Client: The target is prophage CP4-57 regulatory protein (AlpA) from Enterobacterales.
Target sequence: MHGEITEKLLRINDVLRIIPVGKSTFYAWVQEGKAPQPIRFGSRCSMWRYSDIEAFIAAHTNNEGGCHE
Starting nanobody, numbered straight along the chain: QVQLQESGGGLVQAGGSLRLSCAASGRTSNIVVMGWFRKAPGKEREFVAAIYWRLDSTYYADSVKGRFAFSRDNAKNTVYLQMNSLKPEDTAVYYCVAVQLKLYSSSDPSFEMYWGQGTQVTVSS

Structure prediction before any mutation:
């Protein structure tokens, strides 16, 4: 983001483009507290903060630099 | 497993330009982020730039904004870092990195970070 403090909101299909897993897998992670909870707008509109998705990836990234495999 | 090969480093005068390349090979499916870090002698590794592959969203460290431009070639699994208006402070070994989603059972999300071997960039005054 080019210098603005603007929170992007992502729908499930946008999240799955970033994290290429099945919809049921991602929702299972949400239910288990492993992925961020959505923000709900009404009864049928769930969205995620872009920053929460970035933090989710970072929190689950194994950084084993120097490991050859 | 992902192998990263950097190229394009070298010696350049201050104010000059270089273009770094990083080619990814091996099992490259589900790469979610690619980016660049740099390491200068006596300093800690510093983030330079990254792109979220499927969103085409690019991020830069404040110290390089406006001077460096990140781009990619999807057909070649290659990313580029165009470095303009180079300063002696940009002297470092530049490392390509990639973050890949590991395919586990659905019980645990997991990503793996891979590092290239680095390419030297030297900016003379």
């Amino acid at each position: 983001m080019h210098g603005e403090i603007t929170e992007k909101l992502l729908r499930i299909n946008d999240v799955l483009r970033i994290i290429p897993v099945g919809k049921s897998t991602f929702y299972a992670w949400v239910q288990e507290g492993k992925a961020p909870q959505p923000i709900r707008f009404g009864s049928r509109c769930s969205m995620w903060r872009y920053s929460d998705i970035e933090a989710f990836i970072a929190a689950h990234t194994n950084n084993e630099g120097g490991c050859h495999e | 497993q992902v192998q990263l090969q950097e190229s394009g480093g070298g010696l350049v005068q201050a104010g000059g330009s270089l273009r770094l390349s990083c080619a990814a090979s091996g099992r490259t499916s589900n790469i979610v982020v690619m980016g660049w870090f740099r390491k200068a002698p006596g300093k800690e590794r510093e983030f330079v730039a990254a792109i979220y592959w499927r969103l085409d969203s690019t991020y830069y460290a404040d110290s390089v904004k406006g001077r460096f431009a990140f781009s990619r070639d999807n057909a070649k699994n290659t990313v580029y870092l165009q470095m303009n208006s180079l300063k002696p402070e940009d002297t470092a070994v530049y490392y390509c990195v990639a973050v890949q989603l590991k395919l586990y059972s659905s019980s645990d999300p997991s990503f793996e970070m891979y590092w290239g071997q680095g390419t030297q960039v030297t900016v003379s005054s």
Everything here is computed, not measured: structures are predicted, and each effect comes from comparing how a structure prediction model scores the interfaces. Is it true that Y to I at position 52, F to V at 111 and Y to G at 114 would leave binding to the target unaffected?

Consultant: No, predicted binding would drop sharply, so the parent sequence stays. In the parent, F111 in CDR3 sits against the target's I19, F56, I57, H60 and T61, and its backbone bonds with H60 and N62. Y52 in CDR2 rests on the target's E54, while Y114 has no lasting contact. The mutant has no reliable predicted placement, so its new contacts can't be read. Valine is smaller than phenylalanine and has no ring, which may leave that greasy site underfilled, but the three changes aren't separated.

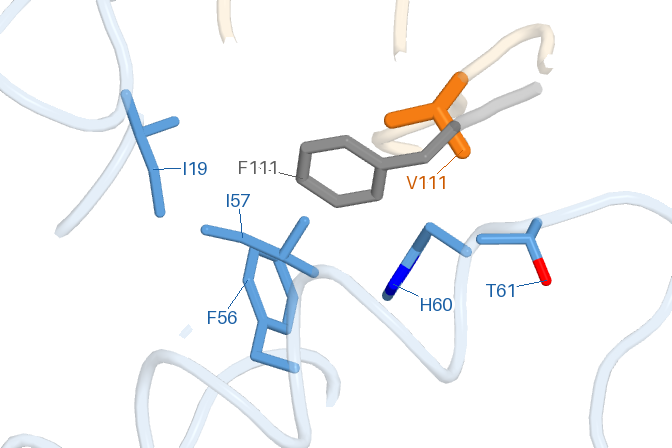
F111V, with the old side chain in gray, the new one in orange and the target's I19, F56, I57, H60 and T61 in blue. These views use one predicted model apiece and draw its polar contacts as dashes; the text goes by what most predictions agree on, which may be fewer bonds.

Client: Would the mutant with Y to M at position 52 and S to R at 106 bind the target weaker than the parent sequence, or stronger?

Consultant: Probably neither; the two are predicted to be roughly equal, and the parent sequence stays. M52 leaves the target's E54 and lies against I18 and Y50 instead. R106, in CDR3, keeps what S106 had: contact with the target's T25 and a backbone hydrogen bond to W29. Methionine is flexible and nonpolar, so it probably makes up at I18 for what it gives up at E54.

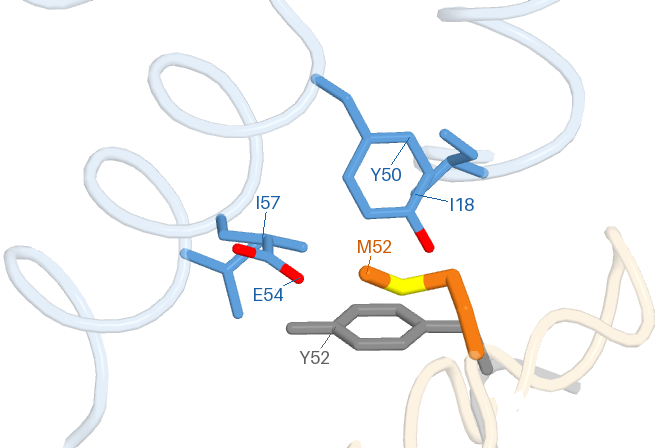
Y52M beside the target's I18, Y50, E54 and I57.

Client: If it isn't too much trouble, could you let me know whether R to G at position 54 and D to F at 108 are likely to hurt the interaction with the target?

Consultant: No, the interaction probably stays the same, and the parent sequence is kept. R54 in CDR2 lies on the target's R17 and P20; G54 has no side chain and only grazes R17. D108 in CDR3 forms a salt bridge with the target's K34, which F108 can't do, and F108 merely brushes W29 and K34. The binder's V32 picks up contact with P20, which may offset part of the loss. Neither original side chain looks essential in this prediction.

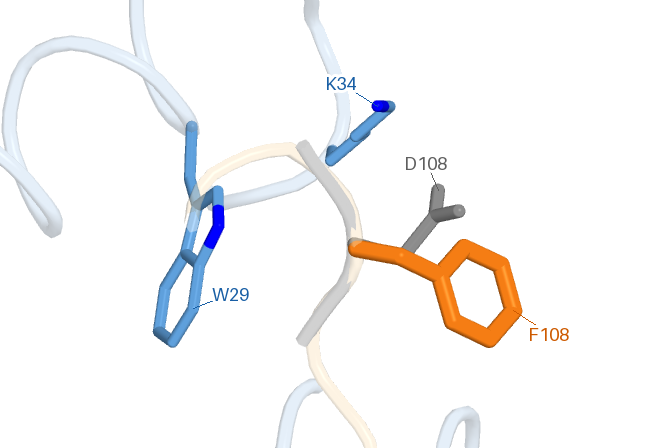
D108F beside the target's W29 and K34.

Client: Is it true that T to F at position 58 and E to R at 112 would leave binding to the target unaffected?

Consultant: Yes, essentially unaffected, as far as the predictions show; the parent sequence remains. Residue 58 in CDR2 has no steady target contact with either side chain. At 112 in CDR3, glutamate hydrogen-bonds to the target's N62 and rests on it, while arginine moves over to E64. Arginine's positive charge suits the negative E64, which probably compensates for leaving N62.

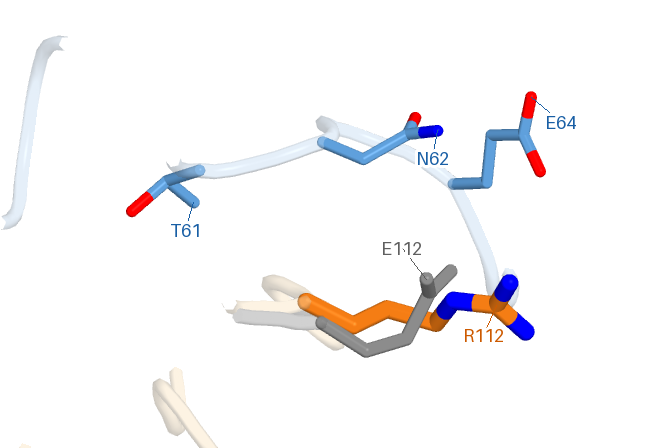
E112R beside the target's T61, N62 and E64.

Client: Would the mutant with N to W at position 30, L to M at 55 and E to W at 112 bind the target weaker than the parent sequence, or stronger?

Consultant: Weaker, most likely, and by a large predicted margin, so the parent sequence holds. There, N30 in CDR1 touches the target's P20, L55 in CDR2 lies on I18 and Y50, and E112 bonds with N62. For the mutant, the model can't decide how the two proteins sit together, so the replacements have no dependable contacts. Two tryptophans add a lot of bulk and may crowd the interface, though nothing here tells the three changes apart.

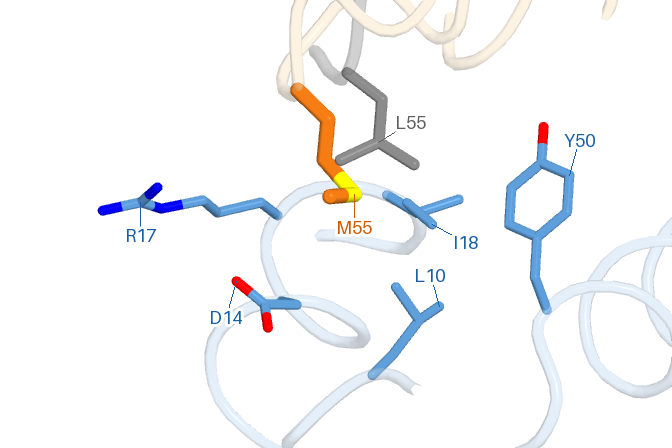
L55M beside the target's L10, D14, R17, I18 and Y50.

Client: Are L to I at position 55, S to D at 57 and P to F at 109 likely to hurt the interaction with the target?

Consultant: No, the interaction is predicted to stay about the same, and the parent sequence stays. I55 keeps the target's I18 and Y50, and F109 keeps W29, K34, F56 and H60, just as P109 does. S57 only grazes K8 and Y50, whereas D57 forms a salt bridge with K8 and a hydrogen bond to Y50. The binder's V32 and L103 also gain contacts, on P20 and on V21 and W29, but D108 loses its salt bridge with K34. Gains and losses probably cancel.

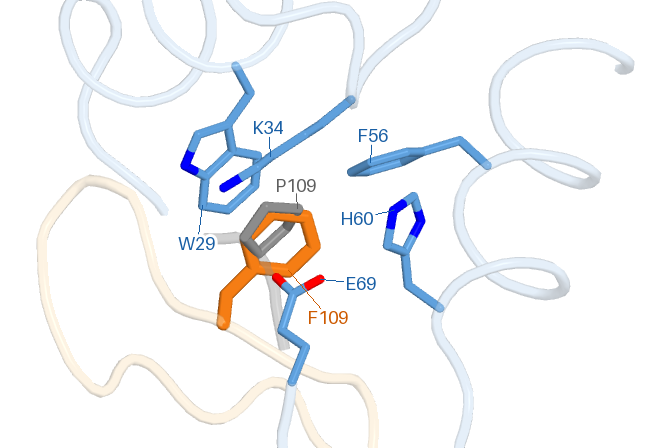
P109F beside the target's W29, K34, F56, H60 and E69.

Client: Is it true that R to K at position 54, S to G at 107 and Y to F at 114 would leave binding to the target unaffected?

Consultant: Yes, predicted binding is essentially unaffected, and the parent sequence is retained. K54 stays on the target's R17, adds a backbone hydrogen bond to it and leaves P20. The backbone bond at 107 shifts from K34 to W29, and F114 just grazes E64. Elsewhere, the binder's R45 reaches H68, while S106 loses its backbone bond to W29 and E112 loses N62. Lysine keeps arginine's positive charge, so position 54 probably changes little.

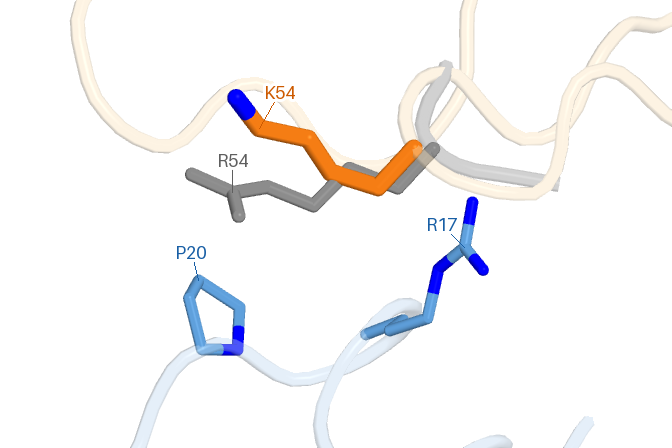
R54K beside the target's R17 and P20.

Client: Would the mutant with S to Q at position 110, F to S at 111 and E to K at 112 bind the target weaker than the parent sequence, or stronger?

Consultant: Weaker, most likely; the predicted loss is large, and the parent sequence stays. S110 only skims the target's H60, E112 bonds with N62, and F111 is the side chain spread over I19, F56, I57, H60 and T61. The model loses track of where the mutant sits. Serine at 111 is small and polar, a likely poor match for that greasy surface. The positive charge at 112 is a less obvious suspect, since arginine there, alongside T58F, cost nothing.

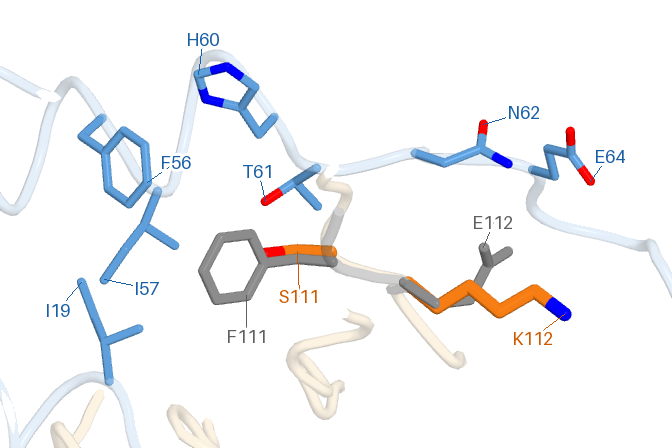
F111S and E112K laid onto the parent's pose, beside the target's I19, F56, I57, H60, T61, N62 and E64.

Client: Are D to S at position 108 and P to I at 109 likely to hurt the interaction with the target?

Consultant: Yes, they likely hurt it: the predicted drop is plain, though not among the largest, and the parent sequence stays. S108 gives up the salt bridge with the target's K34 and only brushes W29 and K34. I109 still touches W29, K34, F56 and H60, and the binder's V32 gains P20. Losing the salt bridge is a tempting reason, but D108F loses it too at no clear cost. The contacts don't really explain this result.

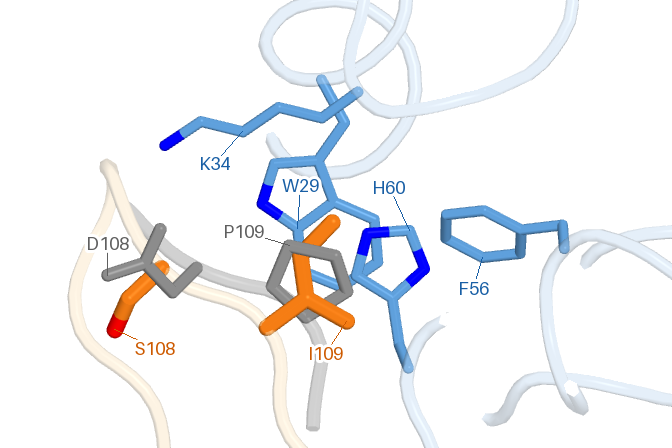
D108S and P109I beside the target's W29, K34, F56 and H60.

Client: Is it true that V to E at position 33 and S to P at 106 would leave binding to the target unaffected?

Consultant: No, predicted binding would rise, and this mutant becomes the parent sequence. V33 in CDR1 has no steady contact, while E33 reaches the target's M1, as do the binder's F37 and A50. P106 keeps the backbone hydrogen bond to W29 but leaves T25. R45 gains a hydrogen bond to the backbone of G65. Against that, Y59 loses its bond to Y50, E112 its bond to N62, and M113 its contact with N63. The new contacts around M1 may outweigh these losses, but the pair can't be split.

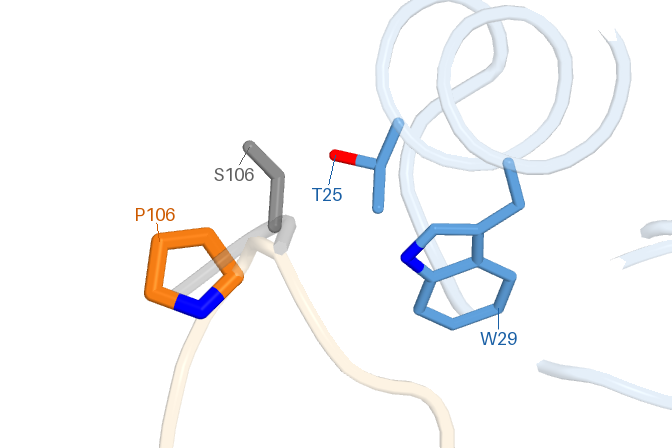
S106P beside the target's T25 and W29.

Client: On that new parent sequence, would the mutant with S to M at position 57 and P to N at 109 bind the target weaker, or stronger?

Consultant: Weaker, most likely, with a large predicted loss, so the parent sequence stands. In it, S57 hydrogen-bonds to the target's Y50, and P109 lies among W29, K34, F56 and H60. The mutant's position on the target is too uncertain to read. Asparagine is polar, which probably suits the aromatic W29 and F56 poorly, and methionine's side chain can't replace the serine's hydrogen bond in kind. Either change could be responsible.

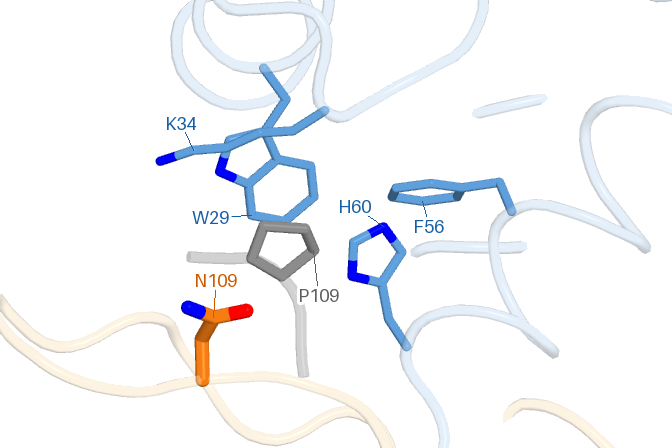
P109N laid onto the parent's pose, beside the target's W29, K34, F56 and H60.

Client: Are G to S at position 35, L to S at 103 and D to Y at 108 likely to hurt the interaction with the target?

Consultant: Yes, they likely hurt it badly, and the parent sequence is kept. G35 in CDR1 only grazes the target's M1. L103 in CDR3 lies on V21 and W29, and D108 pairs with K34. No trustworthy arrangement is predicted for the mutant. Serine at 103 is smaller and more polar than leucine, so it probably covers V21 and W29 less well, but its share of the loss is unknown.

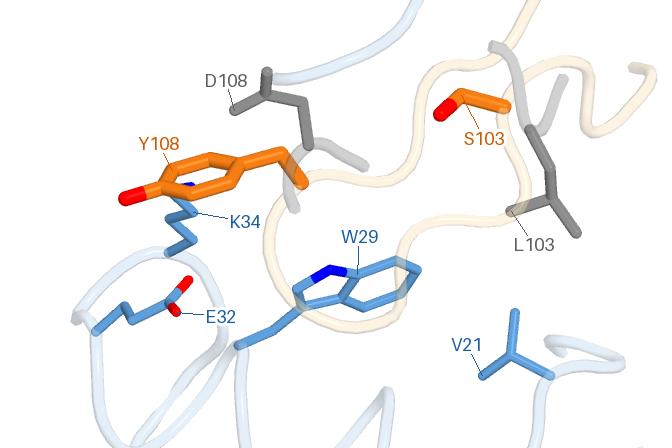
L103S and D108Y laid onto the parent's pose, beside the target's V21, W29, E32 and K34.

Client: Is it true that E to I at position 33, L to V at 55 and P to H at 109 would leave binding to the target unaffected?

Consultant: No, predicted binding would drop steeply, and the parent sequence stays. E33 touches the target's M1, L55 lies on I18 and Y50, and P109 meets W29, K34, F56 and H60. Once more the predicted complex is too unsure to show what the new side chains do. Histidine brings polarity to a site lined by W29 and F56, which may count against it, but the three changes arrive together.

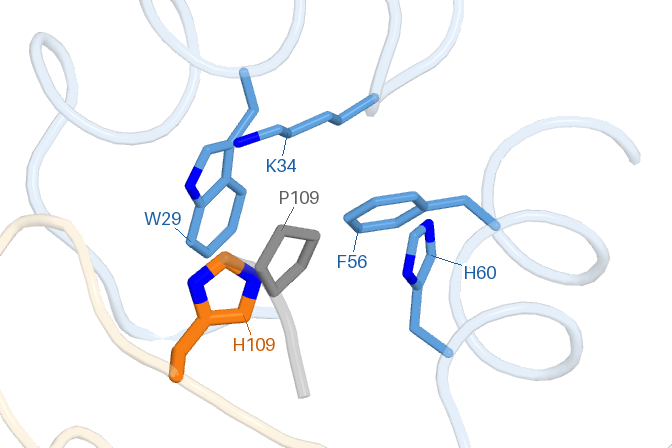
P109H laid onto the parent's pose, beside the target's W29, K34, F56 and H60.

Client: Would the mutant with V to I at position 99 and F to L at 111 bind the target weaker than the parent sequence, or stronger?

Consultant: Weaker, most likely, and much weaker by prediction; the parent sequence stays. Here the contacts can be read. L111 keeps its backbone bonds with the target's H60 and N62 and still touches H60 and T61, but it loses I19, F56 and I57. I99, in CDR3, gains contact with I57. F37 also leaves M1, R45 loses G65, and E112 ends up near the like-charged E64. Leucine lacks phenylalanine's broad ring, which probably explains the lost coverage at 111.

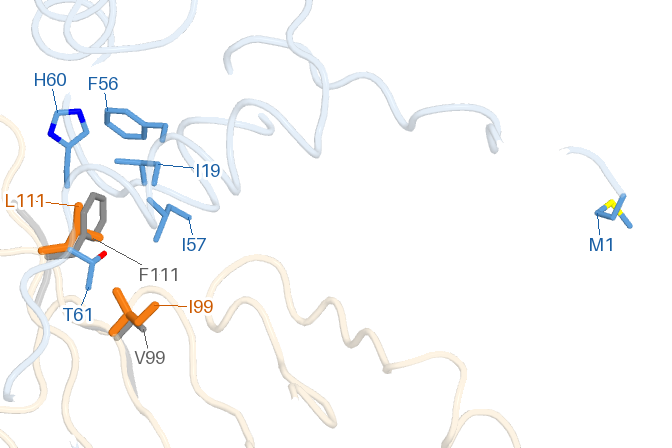
V99I and F111L beside the target's M1, I19, F56, I57, H60 and T61.

Client: Are Y to W at position 59, L to R at 101 and F to D at 111 likely to hurt the interaction with the target?

Consultant: Yes, they likely hurt it severely, so the parent sequence remains. Y59 in CDR2 now lies on the target's G3 and I5, L101 in CDR3 touches P20, and F111 covers its usual group from I19 to T61. The mutant can't be placed with any certainty. Aspartate puts a negative charge where F111 meets nonpolar side chains, a probable mismatch, though the other two changes may contribute.

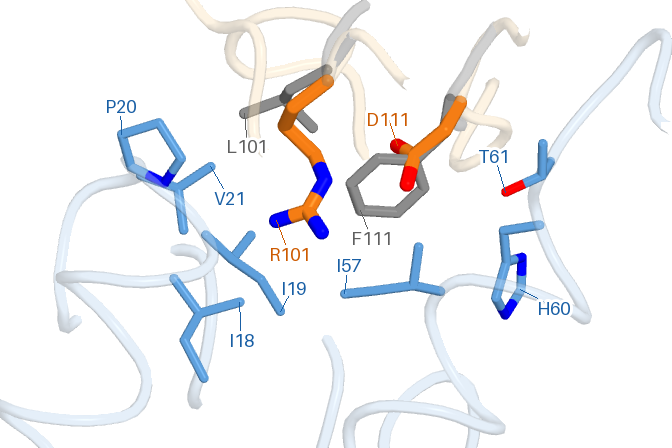
L101R and F111D laid onto the parent's pose, beside the target's I18, I19, P20, V21, I57, H60 and T61.

Client: Is it true that S to G at position 107, F to Y at 111 and E to L at 112 would leave binding to the target unaffected?

Consultant: No, predicted binding would drop heavily, and the parent sequence holds. S107 makes a backbone hydrogen bond to the target's K34, and E112 rests on N62 and bonds to N63. F111 fills its nonpolar site. The mutant yields no dependable contacts. Tyrosine keeps the ring but adds a polar hydroxyl, which may be unwelcome there; leucine at 112 also can't hydrogen-bond through its side chain. The prediction doesn't say which matters more.

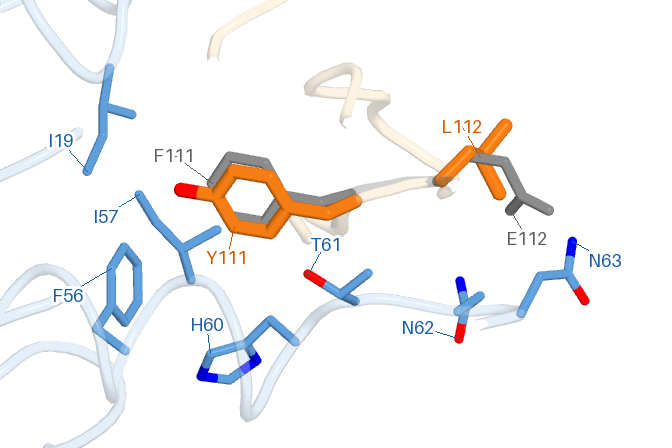
F111Y and E112L laid onto the parent's pose, beside the target's I19, F56, I57, H60, T61, N62 and N63.

Client: Would the mutant with Y to F at position 52, P to F at 109 and M to K at 113 bind the target weaker than the parent sequence, or stronger?

Consultant: Stronger, most likely, so this mutant becomes the parent sequence. F52 keeps the target's I18 and Y50, which Y52 already touches, and adds E54. F109 holds the same W29, K34, F56 and H60 as proline. K113 gives up a backbone pairing with N62 and contact with E64, and rests on T61. A50 leaves M1, and D108 loses its salt bridge with K34. The extra nonpolar, aromatic surface at 52 and 109 may help, but no single change can claim the gain.

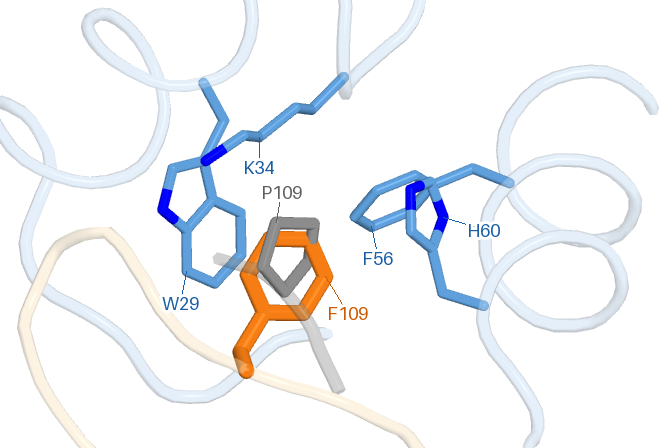
P109F beside the target's W29, K34, F56 and H60.

Client: Starting from this latest parent sequence, are V to I at position 99, L to F at 101 and S to Y at 110 likely to hurt the interaction with the target?

Consultant: No, they should actually help, by prediction, and this mutant becomes the parent sequence. L101 touches only the target's P20, while F101 spans I19, P20 and V21. Y110 trades serine's hydrogen bond to N62 for packing against it, and I99 grazes I57 just as V99 does. The costs are N30's contact with P20, S107's backbone bond to K34 and F109's contact with K34. Phenylalanine's larger nonpolar surface at 101 probably contributes, though the three changes come as a set.

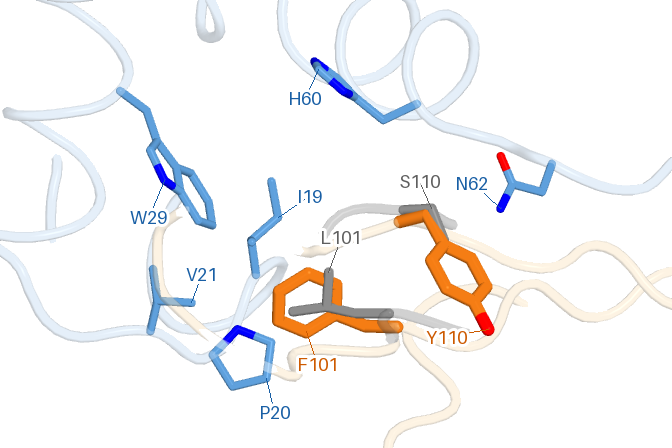
L101F and S110Y beside the target's I19, P20, V21, W29, H60 and N62.

Client: Is it true that F to R at position 52 and P to V at 106 would leave binding to the target unaffected?

Consultant: No, predicted binding would drop sharply, and the parent sequence stays. R52 gains a salt bridge with the target's E54 and a hydrogen bond to Y50, but loses I18. V106 keeps the backbone bond to W29. Elsewhere, R54 gains a bond to the backbone of R17, while L55 leaves D14 and S57 loses Y50. Losing nonpolar contact at I18 may matter, yet the contacts don't account for so large a fall.

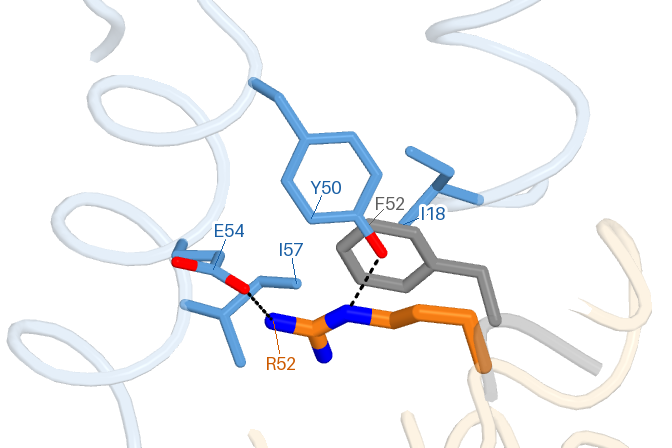
F52R beside the target's I18, Y50, E54 and I57.

Client: Which design finishes best, and what does this target want from a binder?

Consultant: The best is the mutant that adds V99I, L101F and S110Y, with predicted binding far stronger than the starting design's.
Final sequence: QVQLQESGGGLVQAGGSLRLSCAASGRTSNIVEMGWFRKAPGKEREFVAAIFWRLDSTYYADSVKGRFAFSRDNAKNTVYLQMNSLKPEDTAVYYCVAIQFKLYSPSDFYFEKYWGQGTQVTVSS

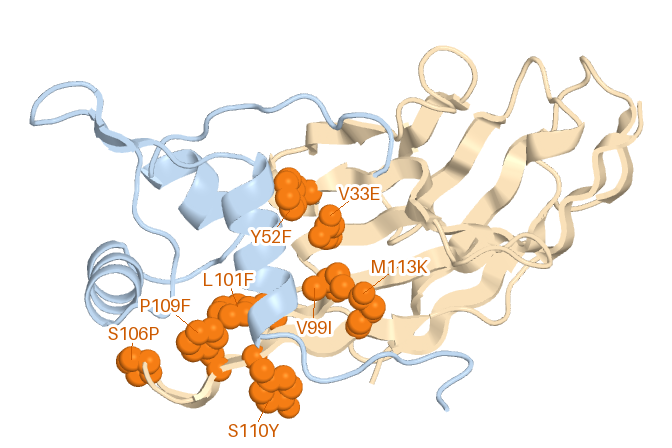
The whole final complex, with the target in pale blue, the nanobody in pale orange and the side chains that differ from the start as orange spheres.

Consultant: The predictions favor a nonpolar, largely aromatic CDR3 surface. Position 111 is the clearest case: keep phenylalanine against I19, F56, I57, H60 and T61. Valine, serine, leucine, aspartate and tyrosine all appear in much weaker mutants, though never alone. Position 101 favors phenylalanine over I19, P20 and V21, and arginine looks risky. Position 109 accepts proline or phenylalanine beside W29 and F56; asparagine and histidine are best avoided, and isoleucine is doubtful. At 103, leucine on V21 and W29 seems worth keeping.

In CDR2, position 52 suits phenylalanine against I18, Y50 and E54. Methionine is tolerated, while arginine looks poor despite its salt bridge. Position 55 wants leucine or isoleucine.

Some polar contacts look replaceable: the 108 salt bridge with K34 is absent from the best design, and 54 tolerates glycine or lysine. E33, P106, K113 and Y110 arrive in improving groups, so their own worth stays open. The safest reading is to protect the greasy contacts first and treat new charge there with caution.